The target is general secretion pathway protein G from Desulfobotulus, possibly a single domain of it.

Target sequence: MIDILQRLVLAAAVSGAIALNMDEIQGFYEETMTASQRVTAAGDLRSISIMLDYEFMQSGRYPSERNFERWLQQRFQENELRELNRDQWGNTYRYSTGPDRRSFVLASAGPDGEFDTEDDMIRTGP

Starting nanobody sequence (both chains are numbered sequentially): QVQLVESVGGLVQPGDSLRLSCAASGPLSYFRNLAWFRQVPGKEREFVSHIVLEVFKRYADSVEGRFTISRDSAKRTVYLQMNTLAPEDTAAYYCAATSDRMIYPKNPKSYDSWGQGTLVTVSS

In silico complex, binder last:
Amino acid sequence: MIDILQRLVLAAAVSGAIALNMDEIQGFYEETMTASQRVTAAGDLRSISIMLDYEFMQSGRYPSERNFERWLQQRFQENELRELNRDQWGNTYRYSTGPDRRSFVLASAGPDGEFDTEDDMIRTGP
Amino acid sequence: QVQLVESVGGLVQPGDSLRLSCAASGPLSYFRNLAWFRQVPGKEREFVSHIVLEVFKRYADSVEGRFTISRDSAKRTVYLQMNTLAPEDTAAYYCAATSDRMIYPKNPKSYDSWGQGTLVTVSS
Repeated sequence: MIDILQRLVLAAAVSGAIALNMDEIQGFYEETMTASQRVTAAGDLRSISIMLDYEFMQSGRYPSERNFERWLQQRFQENELRELNRDQWGNTYRYSTGPDRRSFVLASAGPDGEFDTEDDMIRTGP
Repeated sequence: QVQLVESVGGLVQPGDSLRLSCAASGPLSYFRNLAWFRQVPGKEREFVSHIVLEVFKRYADSVEGRFTISRDSAKRTVYLQMNTLAPEDTAAYYCAATSDRMIYPKNPKSYDSWGQGTLVTVSS
């Protein structure tokens, strides 16, 4: 009887401590997931940029803006990579080239999904 | 690694125009990502404009439609044309550059080279 009561009191105290700290635990998970997404997003932009540079080395030009999404899908399939047609937050990339297709800017809108905000990450080429 | 030298700013009246220039010397890789920031004393540096190889131009909401960023590759110079100036545009203006290909354009921490700053004062 007394040992059961002591265990119930301890269980209630432990459950209360977990409940009181749940927001901090969730906040830590969200910070960790966001940091991980940003690291992965930077890696994805680098991977796409490397494929763009390889195309430039082979053909002398970056893909046109109009053909970029199709070109990107083909590179995923040919290299058996995971699909990189959307950023870590599910948004399409913004891709721009110079007039002779010898330079590019590739942009991810980041977590807020809005371009031209502080979350934007870009990679430039060559 | 790169040196950035801004033109002299000035004192102007509301509605006036002013053009800032920033000459870059050093590795050509730093001339790829160029930006303008501004700072009012006691406040953080605020993003104004960014340019990448004349391909991509970006502006802060507060200056869009009034300011234009451009560059001259032969002179290794970036410009900021400021039209319809208002007293709230009064600040020290800084040009900034980085050789990094992966940046957050609106974040001052993305840039590792900065000019000395030039004061623009719009009378009230």

All structures, and all judgments of whether binding rises, falls or holds, are computed rather than measured.

## Variant 1: R32V

Following R32V, the nanobody is predicted to bind about as strongly as the starting design, which remains the incumbent. In CDR1, R32 hydrogen-bonds to the backbone of target P126, whereas the shorter, nonpolar valine only grazes target T124. Binder R101 also loses hydrogen bonds to target S49 and the T124 backbone. These bonds appear to contribute little in this background.

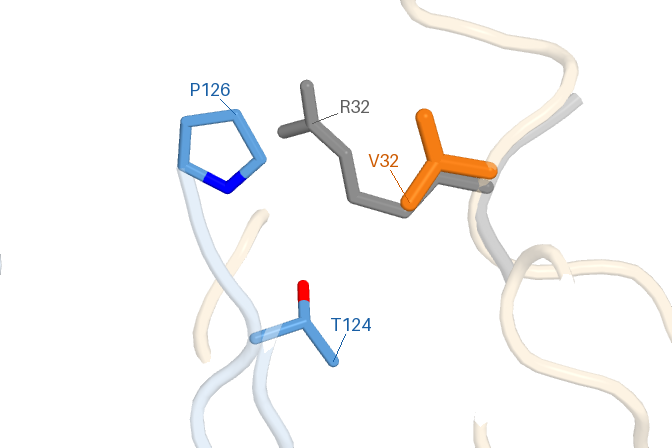
R32V near target T124 and P126, with the old side chain in gray, the new one in orange and target residues in blue. Each close-up shows one of several predicted models, with close polar atoms joined by dashes; the text counts only contacts that most of the models share.

## Variant 2: V55E, K106Y

Judged against the incumbent, V55E with K106Y confers improved predicted binding, and both are carried forward. In CDR2, V55 rests against target strand residues S96, T97 and V105. E55 instead lies against target P99 and hydrogen-bonds to S103, although it approaches the like charge of target D100.

In CDR3, K106 lies along the acidic target loop D116–E118 and bonds to the D116 backbone. Y106 also hydrogen-bonds to D116 and extends the packing to D120. Binder R58 loses its salt bridge to target D116. The broad aromatic ring may cover this loop better than lysine, but either substitution could supply the gain.

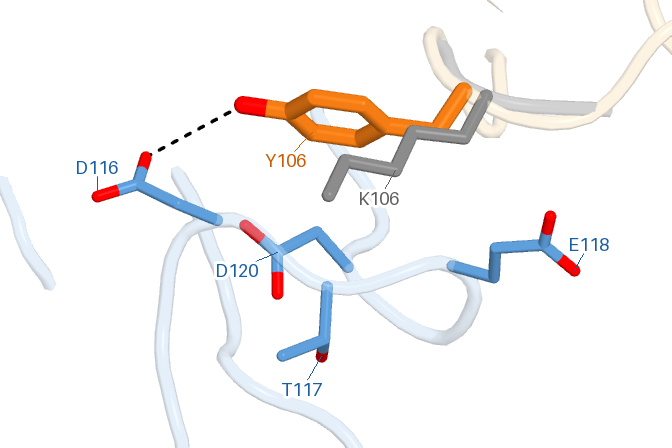
K106Y beside target D116, T117, E118 and D120.

## Variant 3: F56L, P105K

F56L with P105K probably impairs binding severely, and neither is kept. In the incumbent, F56 of CDR2 spans target S96, T97 and S103–V105, while P105 of CDR3 sits against target I122. The variant cannot be placed reliably on the target, so its contacts are unknown. Leucine removes a flat aromatic face and lysine removes a backbone constraint, and either loss could be responsible.

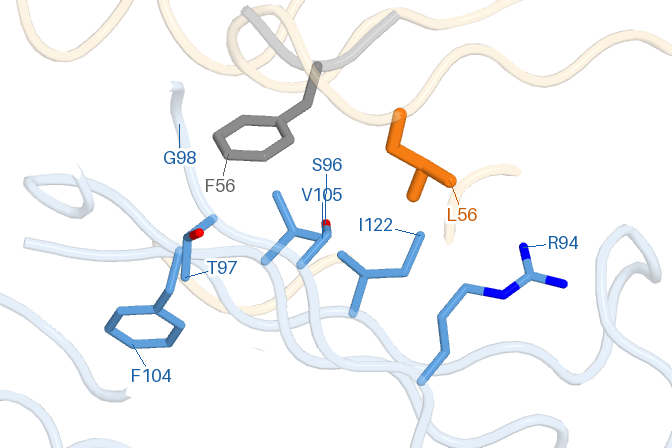
F56L with nearby target residues, including S96, T97, F104 and V105.

## Variant 4: N33H, T98N, R101E

The binder bearing N33H, T98N and R101E outperforms the incumbent in the predictions and replaces it. In CDR1, N33 only brushes target T124, whereas H33 settles against target I122. Binder position 98, in CDR3, makes no lasting contact as either residue.

Further along CDR3, R101 hydrogen-bonds to target S49 and forms a salt bridge with D53, but lies against the similarly charged target R123. E101 gives up the S49 and D53 interactions, forms a salt bridge with R123 and retains the main-chain pairing with target T124. Elsewhere, binder R32 gains a hydrogen bond to T124 and binder M102 reaches I122, while binder V52 loses contact with target V105. Relief of charge repulsion and fuller coverage of I122 are both plausible causes, and the three substitutions are not separated.

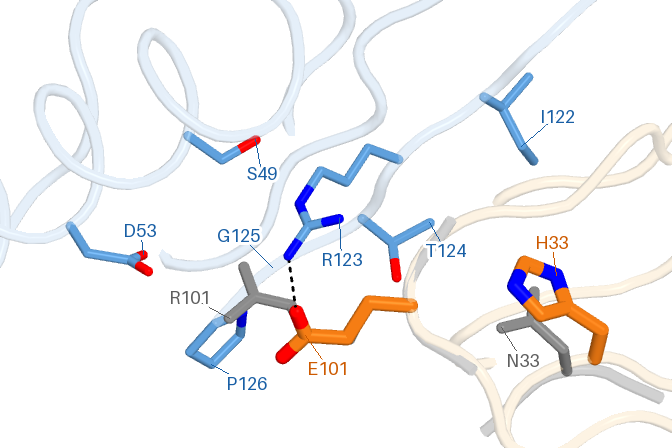
R101E and N33H with target S49, D53 and I122–P126.

## Variant 5: R32L

Following R32L, the nanobody is predicted to bind more weakly, so arginine stays. R32 now hydrogen-bonds to target T124 as well as the P126 backbone. Leucine can make neither bond and has no persistent contact. The contrast with the neutral R32V may reflect the T124 bond acquired since then, although the replacement residue also differs.

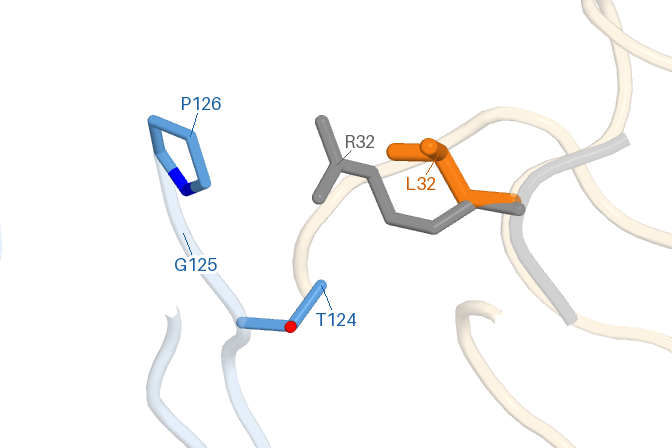
R32L near target T124, G125 and P126.

## Variant 6: R32F, L53I, E55G

Relative to the incumbent, R32F, L53I and E55G together confer greatly diminished predicted binding and are discarded. No dependable model of the complex emerges. Phenylalanine cannot reproduce the bonds from R32 to target T124 and P126, and glycine lacks the side chain that E55 presents to target P99 and S103. L53I alters a CDR2 residue that only skims target S103, F104, T124 and G125. The combined loss of polar contacts may matter, but no single substitution can be blamed.

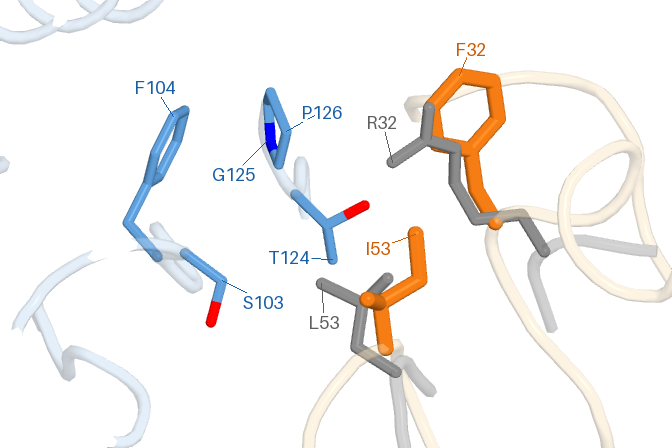
R32F and L53I near target S103, F104 and T124–P126.

## Variant 7: F56W, I103Y, Y106G

Combining F56W, I103Y and Y106G probably weakens binding sharply, and the incumbent stands. The position of this variant on the target is too uncertain to assign contacts. In the incumbent, F56 covers target S96–G98 and S103–V105, and I103 of CDR3 meets target I122 through both main chain and side chain. Larger rings may crowd these sites, while glycine removes the ring that Y106 lays on the acidic target loop. These explanations remain unresolved.

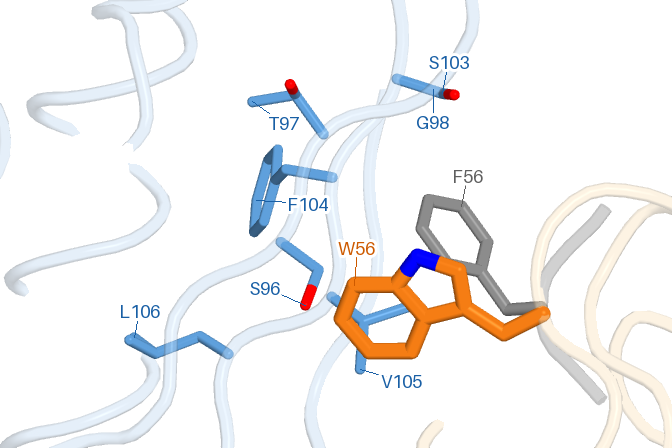
F56W, with the variant laid onto the earlier design's pose, near target S96–G98 and S103–L106.

## Variant 8: E54D, Y106K

The binder bearing E54D and Y106K is predicted to underperform the incumbent and is set aside. Position 54 of CDR2 has no stable target contact as either acid. Restoring K106 preserves packing along target D116–E118 and gives a bond to the D116 backbone, but forfeits the contact with D120. Binder M102 also loses target I122. This suggests that coverage of the acidic loop matters more than opposite charge, although an indirect effect of E54D is possible.

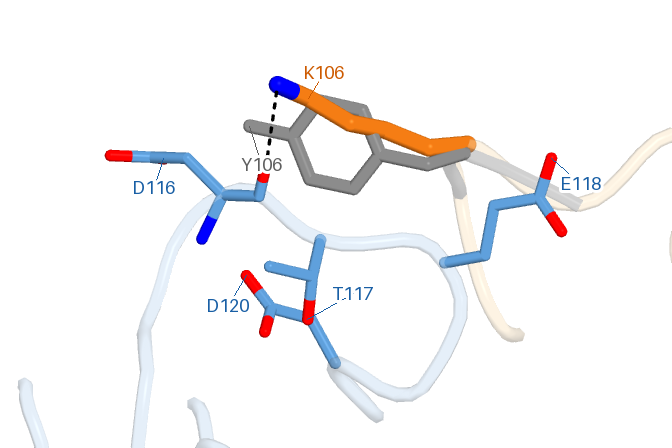
Y106K beside target D116, T117, E118 and D120.

## Variant 9: L53F

Following L53F, the nanobody is predicted to bind more strongly, and this variant becomes the incumbent. L53 makes only glancing contact with target S103, F104, T124 and G125, whereas F53 sits firmly against S103, T124 and G125. The gain belongs to this substitution alone. The larger, flat ring probably fills space over these small target residues that leucine leaves open.

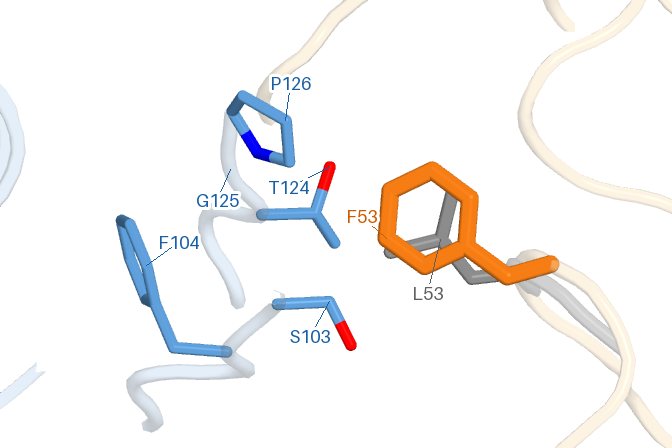
L53F among target S103, F104 and T124–P126.

## Variant 10: F53L, Y104R, Y106I

Compared with the incumbent, F53L, Y104R and Y106I confer diminished predicted binding, and none is retained. L53 returns to marginal contact, undoing the preceding substitution. In CDR3, Y104 lies against target D119 and M121, whereas R104 shifts to D120 and M121 and brings its positive charge near target R38. I106 still follows target D116–E118 but loses the D116 hydrogen bond and the D120 contact.

Binder N107 gains packing against target E118, but binder M102 and I103 both lose theirs against I122. The reversion at position 53 could alone account for a decline, so the cost of the other changes is uncertain.

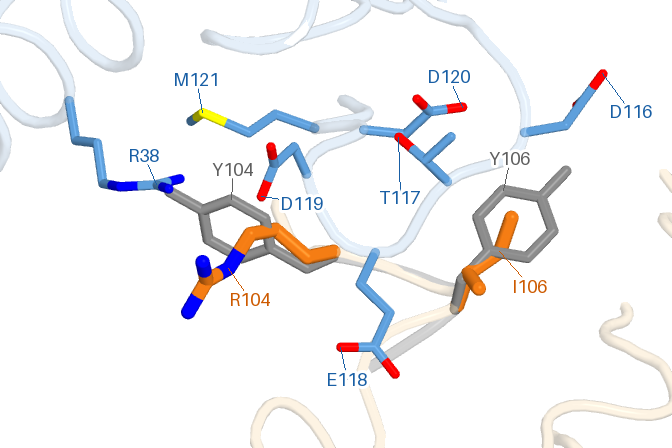
Y104R and Y106I with target R38 and D116–M121.

## Variant 11: V52I, Y106D, N107G

V52I, Y106D and N107G together probably impair binding greatly and are not adopted. The variant yields no trustworthy binding geometry. In the incumbent, V52 of CDR2 rests on target T124, and N107 of CDR3 just reaches target E118. Aspartate in place of Y106 would face target D116, E118 and D120, making repulsion a reasonable suspect. Added bulk at position 52 or flexibility at 107 could also contribute.

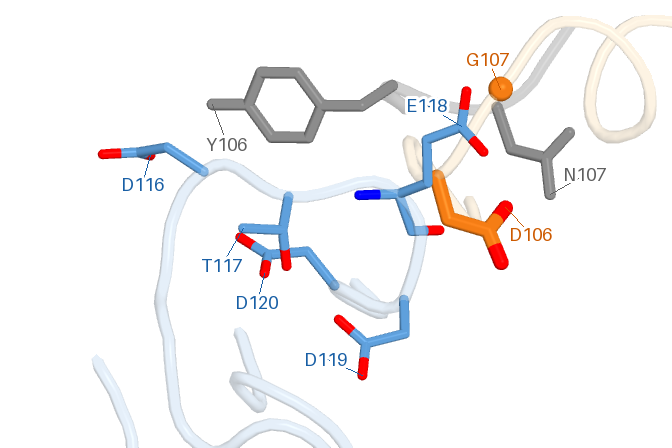
Y106D and N107G, with the variant laid onto the earlier design's pose, beside target D116–D120.

## Variant 12: F56S, Y104H

The binder bearing F56S and Y104H falls far below the incumbent in predicted binding and is dropped. Serine reduces the broad footprint of F56 to a slight touch on target V105. H104 keeps target M121, exchanges D119 for D120 and hydrogen-bonds to the D120 backbone. Binder F53 moves from target G125 toward V105, and binder M102 loses I122. The new hydrogen bond evidently does not offset the combined losses.

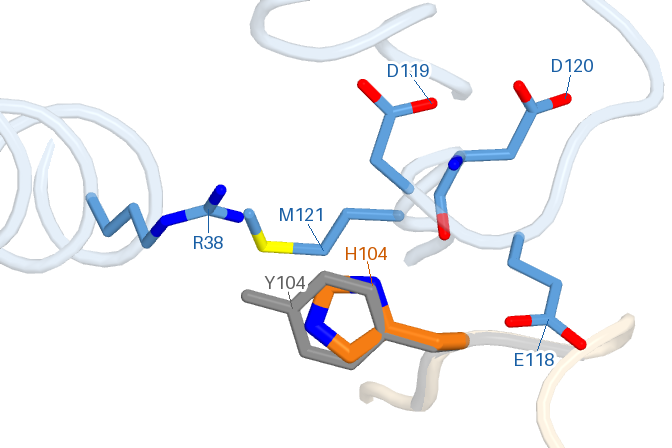
Y104H near target R38 and E118–M121.

## Variant 13: P105L

Following P105L, the nanobody is predicted to bind far more weakly, so proline stays. Leucine preserves the contact with target I122 and adds a main-chain hydrogen bond to target D120. Binder R58 regains its salt bridge to target D116, while binder F53 loses T124. These contacts do not explain so large a decline. Proline may hold CDR3 in a shape suited to the target, which would also fit the result for the variant containing P105K.

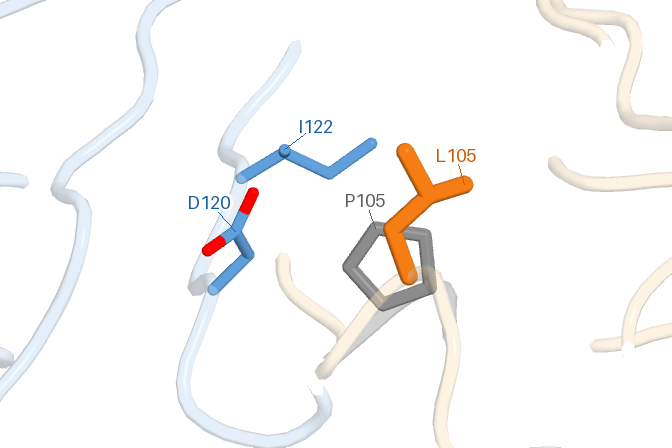
P105L beside target D120 and I122.

## Variant 14: F56S

Judged against the incumbent, F56S alone confers diminished predicted binding and is not kept. Serine again only grazes target V105, leaving most of the S96–G98 and S103–V105 surface uncovered. Binder F53 trades target G125 for V105, and binder E55 loses its hydrogen bond to target S103. The F56 ring therefore seems both to cover this surface and to position its neighbors. The decline is smaller than in variant 12, suggesting that Y104H adds a cost there.

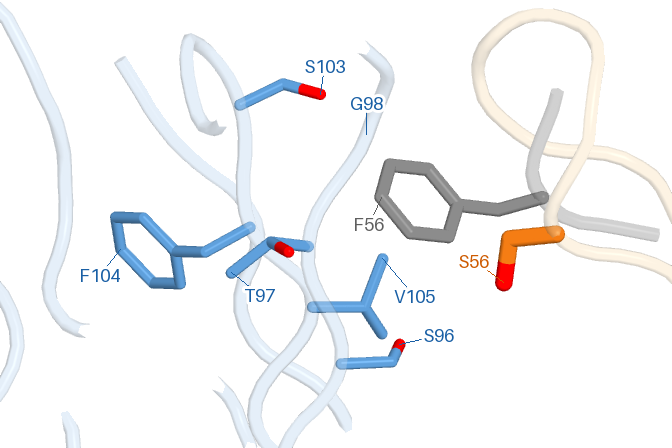
F56S over target S96–G98 and S103–V105.

## Variant 15: E101Y

E101Y probably makes little difference to binding, and the incumbent keeps E101. Tyrosine loses the salt bridge to target R123 but still lies against that residue and preserves the main-chain pairing with target T124. Binder F53 loses its contact with T124. The salt bridge thus appears replaceable, perhaps because an aromatic ring also sits well against arginine.

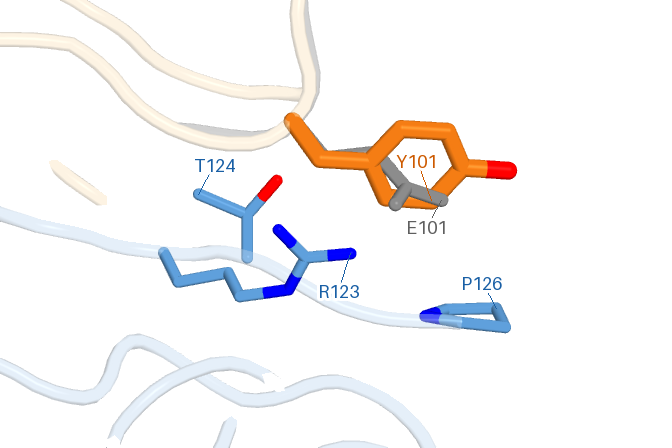
E101Y beside target R123, T124 and P126.

## Variant 16: F53W, F56V

The binder bearing F53W and F56V is predicted to underperform the incumbent by a wide margin and is discarded. W53 fails to maintain the contacts of F53 with target S103, T124 and G125, and V56 retains only target V105. Tryptophan may be too large for one site and valine too small for the other, although their effects are not separated.

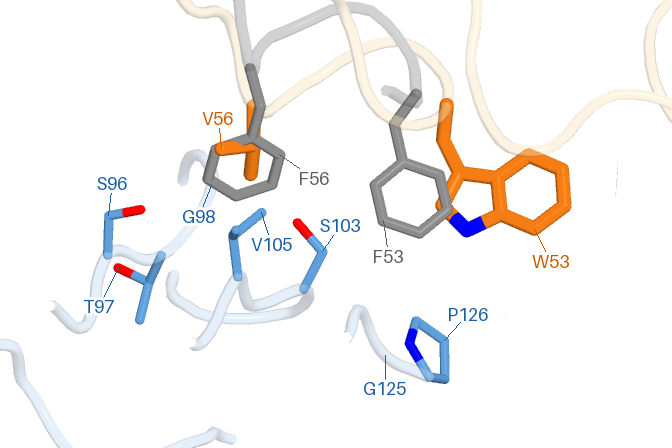
F56V and F53W near target S96–G98, S103, V105, G125 and P126.

## Resulting design

Variant 9 is the best design overall, carrying N33H, L53F, V55E, T98N, R101E and K106Y. Its predicted binding is far better than that of the starting nanobody, and its interface is modelled with moderate confidence.

Final sequence: QVQLVESVGGLVQPGDSLRLSCAASGPLSYFRHLAWFRQVPGKEREFVSHIVFEEFKRYADSVEGRFTISRDSAKRTVYLQMNTLAPEDTAAYYCAANSDEMIYPYNPKSYDSWGQGTLVTVSS

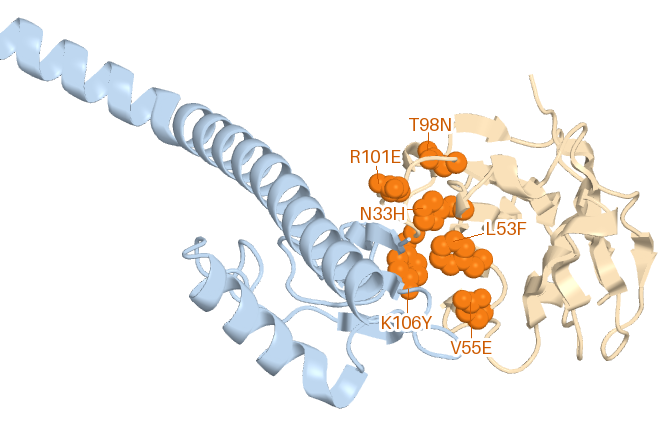
The whole final complex, with the target in pale blue, the binder in pale orange and the side chains that differ from the start as orange spheres.

The predictions favor a CDR3 that pairs with the target strand M121–G125, through main-chain bonds from binder positions 101 and 103 to target T124 and I122. Position 101 accepts glutamate or tyrosine beside target R123. Binder M102 supplies nonpolar contact with that strand and with helical target residues A42 and L45, while H33, I103 and P105 surround target I122. Proline at 105 is strongly preferred to leucine. Tyrosines are favored at 104, against target D119 and M121, and at 106, along the acidic D116–D120 loop, although alternatives at both were tried only in combination.

In CDR2, the predictions favor phenylalanine at 53, over target S103, T124 and G125, and at 56, across target S96–G98 and S103–V105. Hydrogen bonds from binder E55 to target S103, and from R32 of CDR1 to target T124 and P126, complete the preferred arrangement. The clearest changes to avoid are shrinking either phenylalanine, replacing P105 and putting leucine at 32. More tentatively, the predictions disfavor tryptophan at 53 or 56, positive charge near target R38 or R123, and negative charge facing the acidic loop.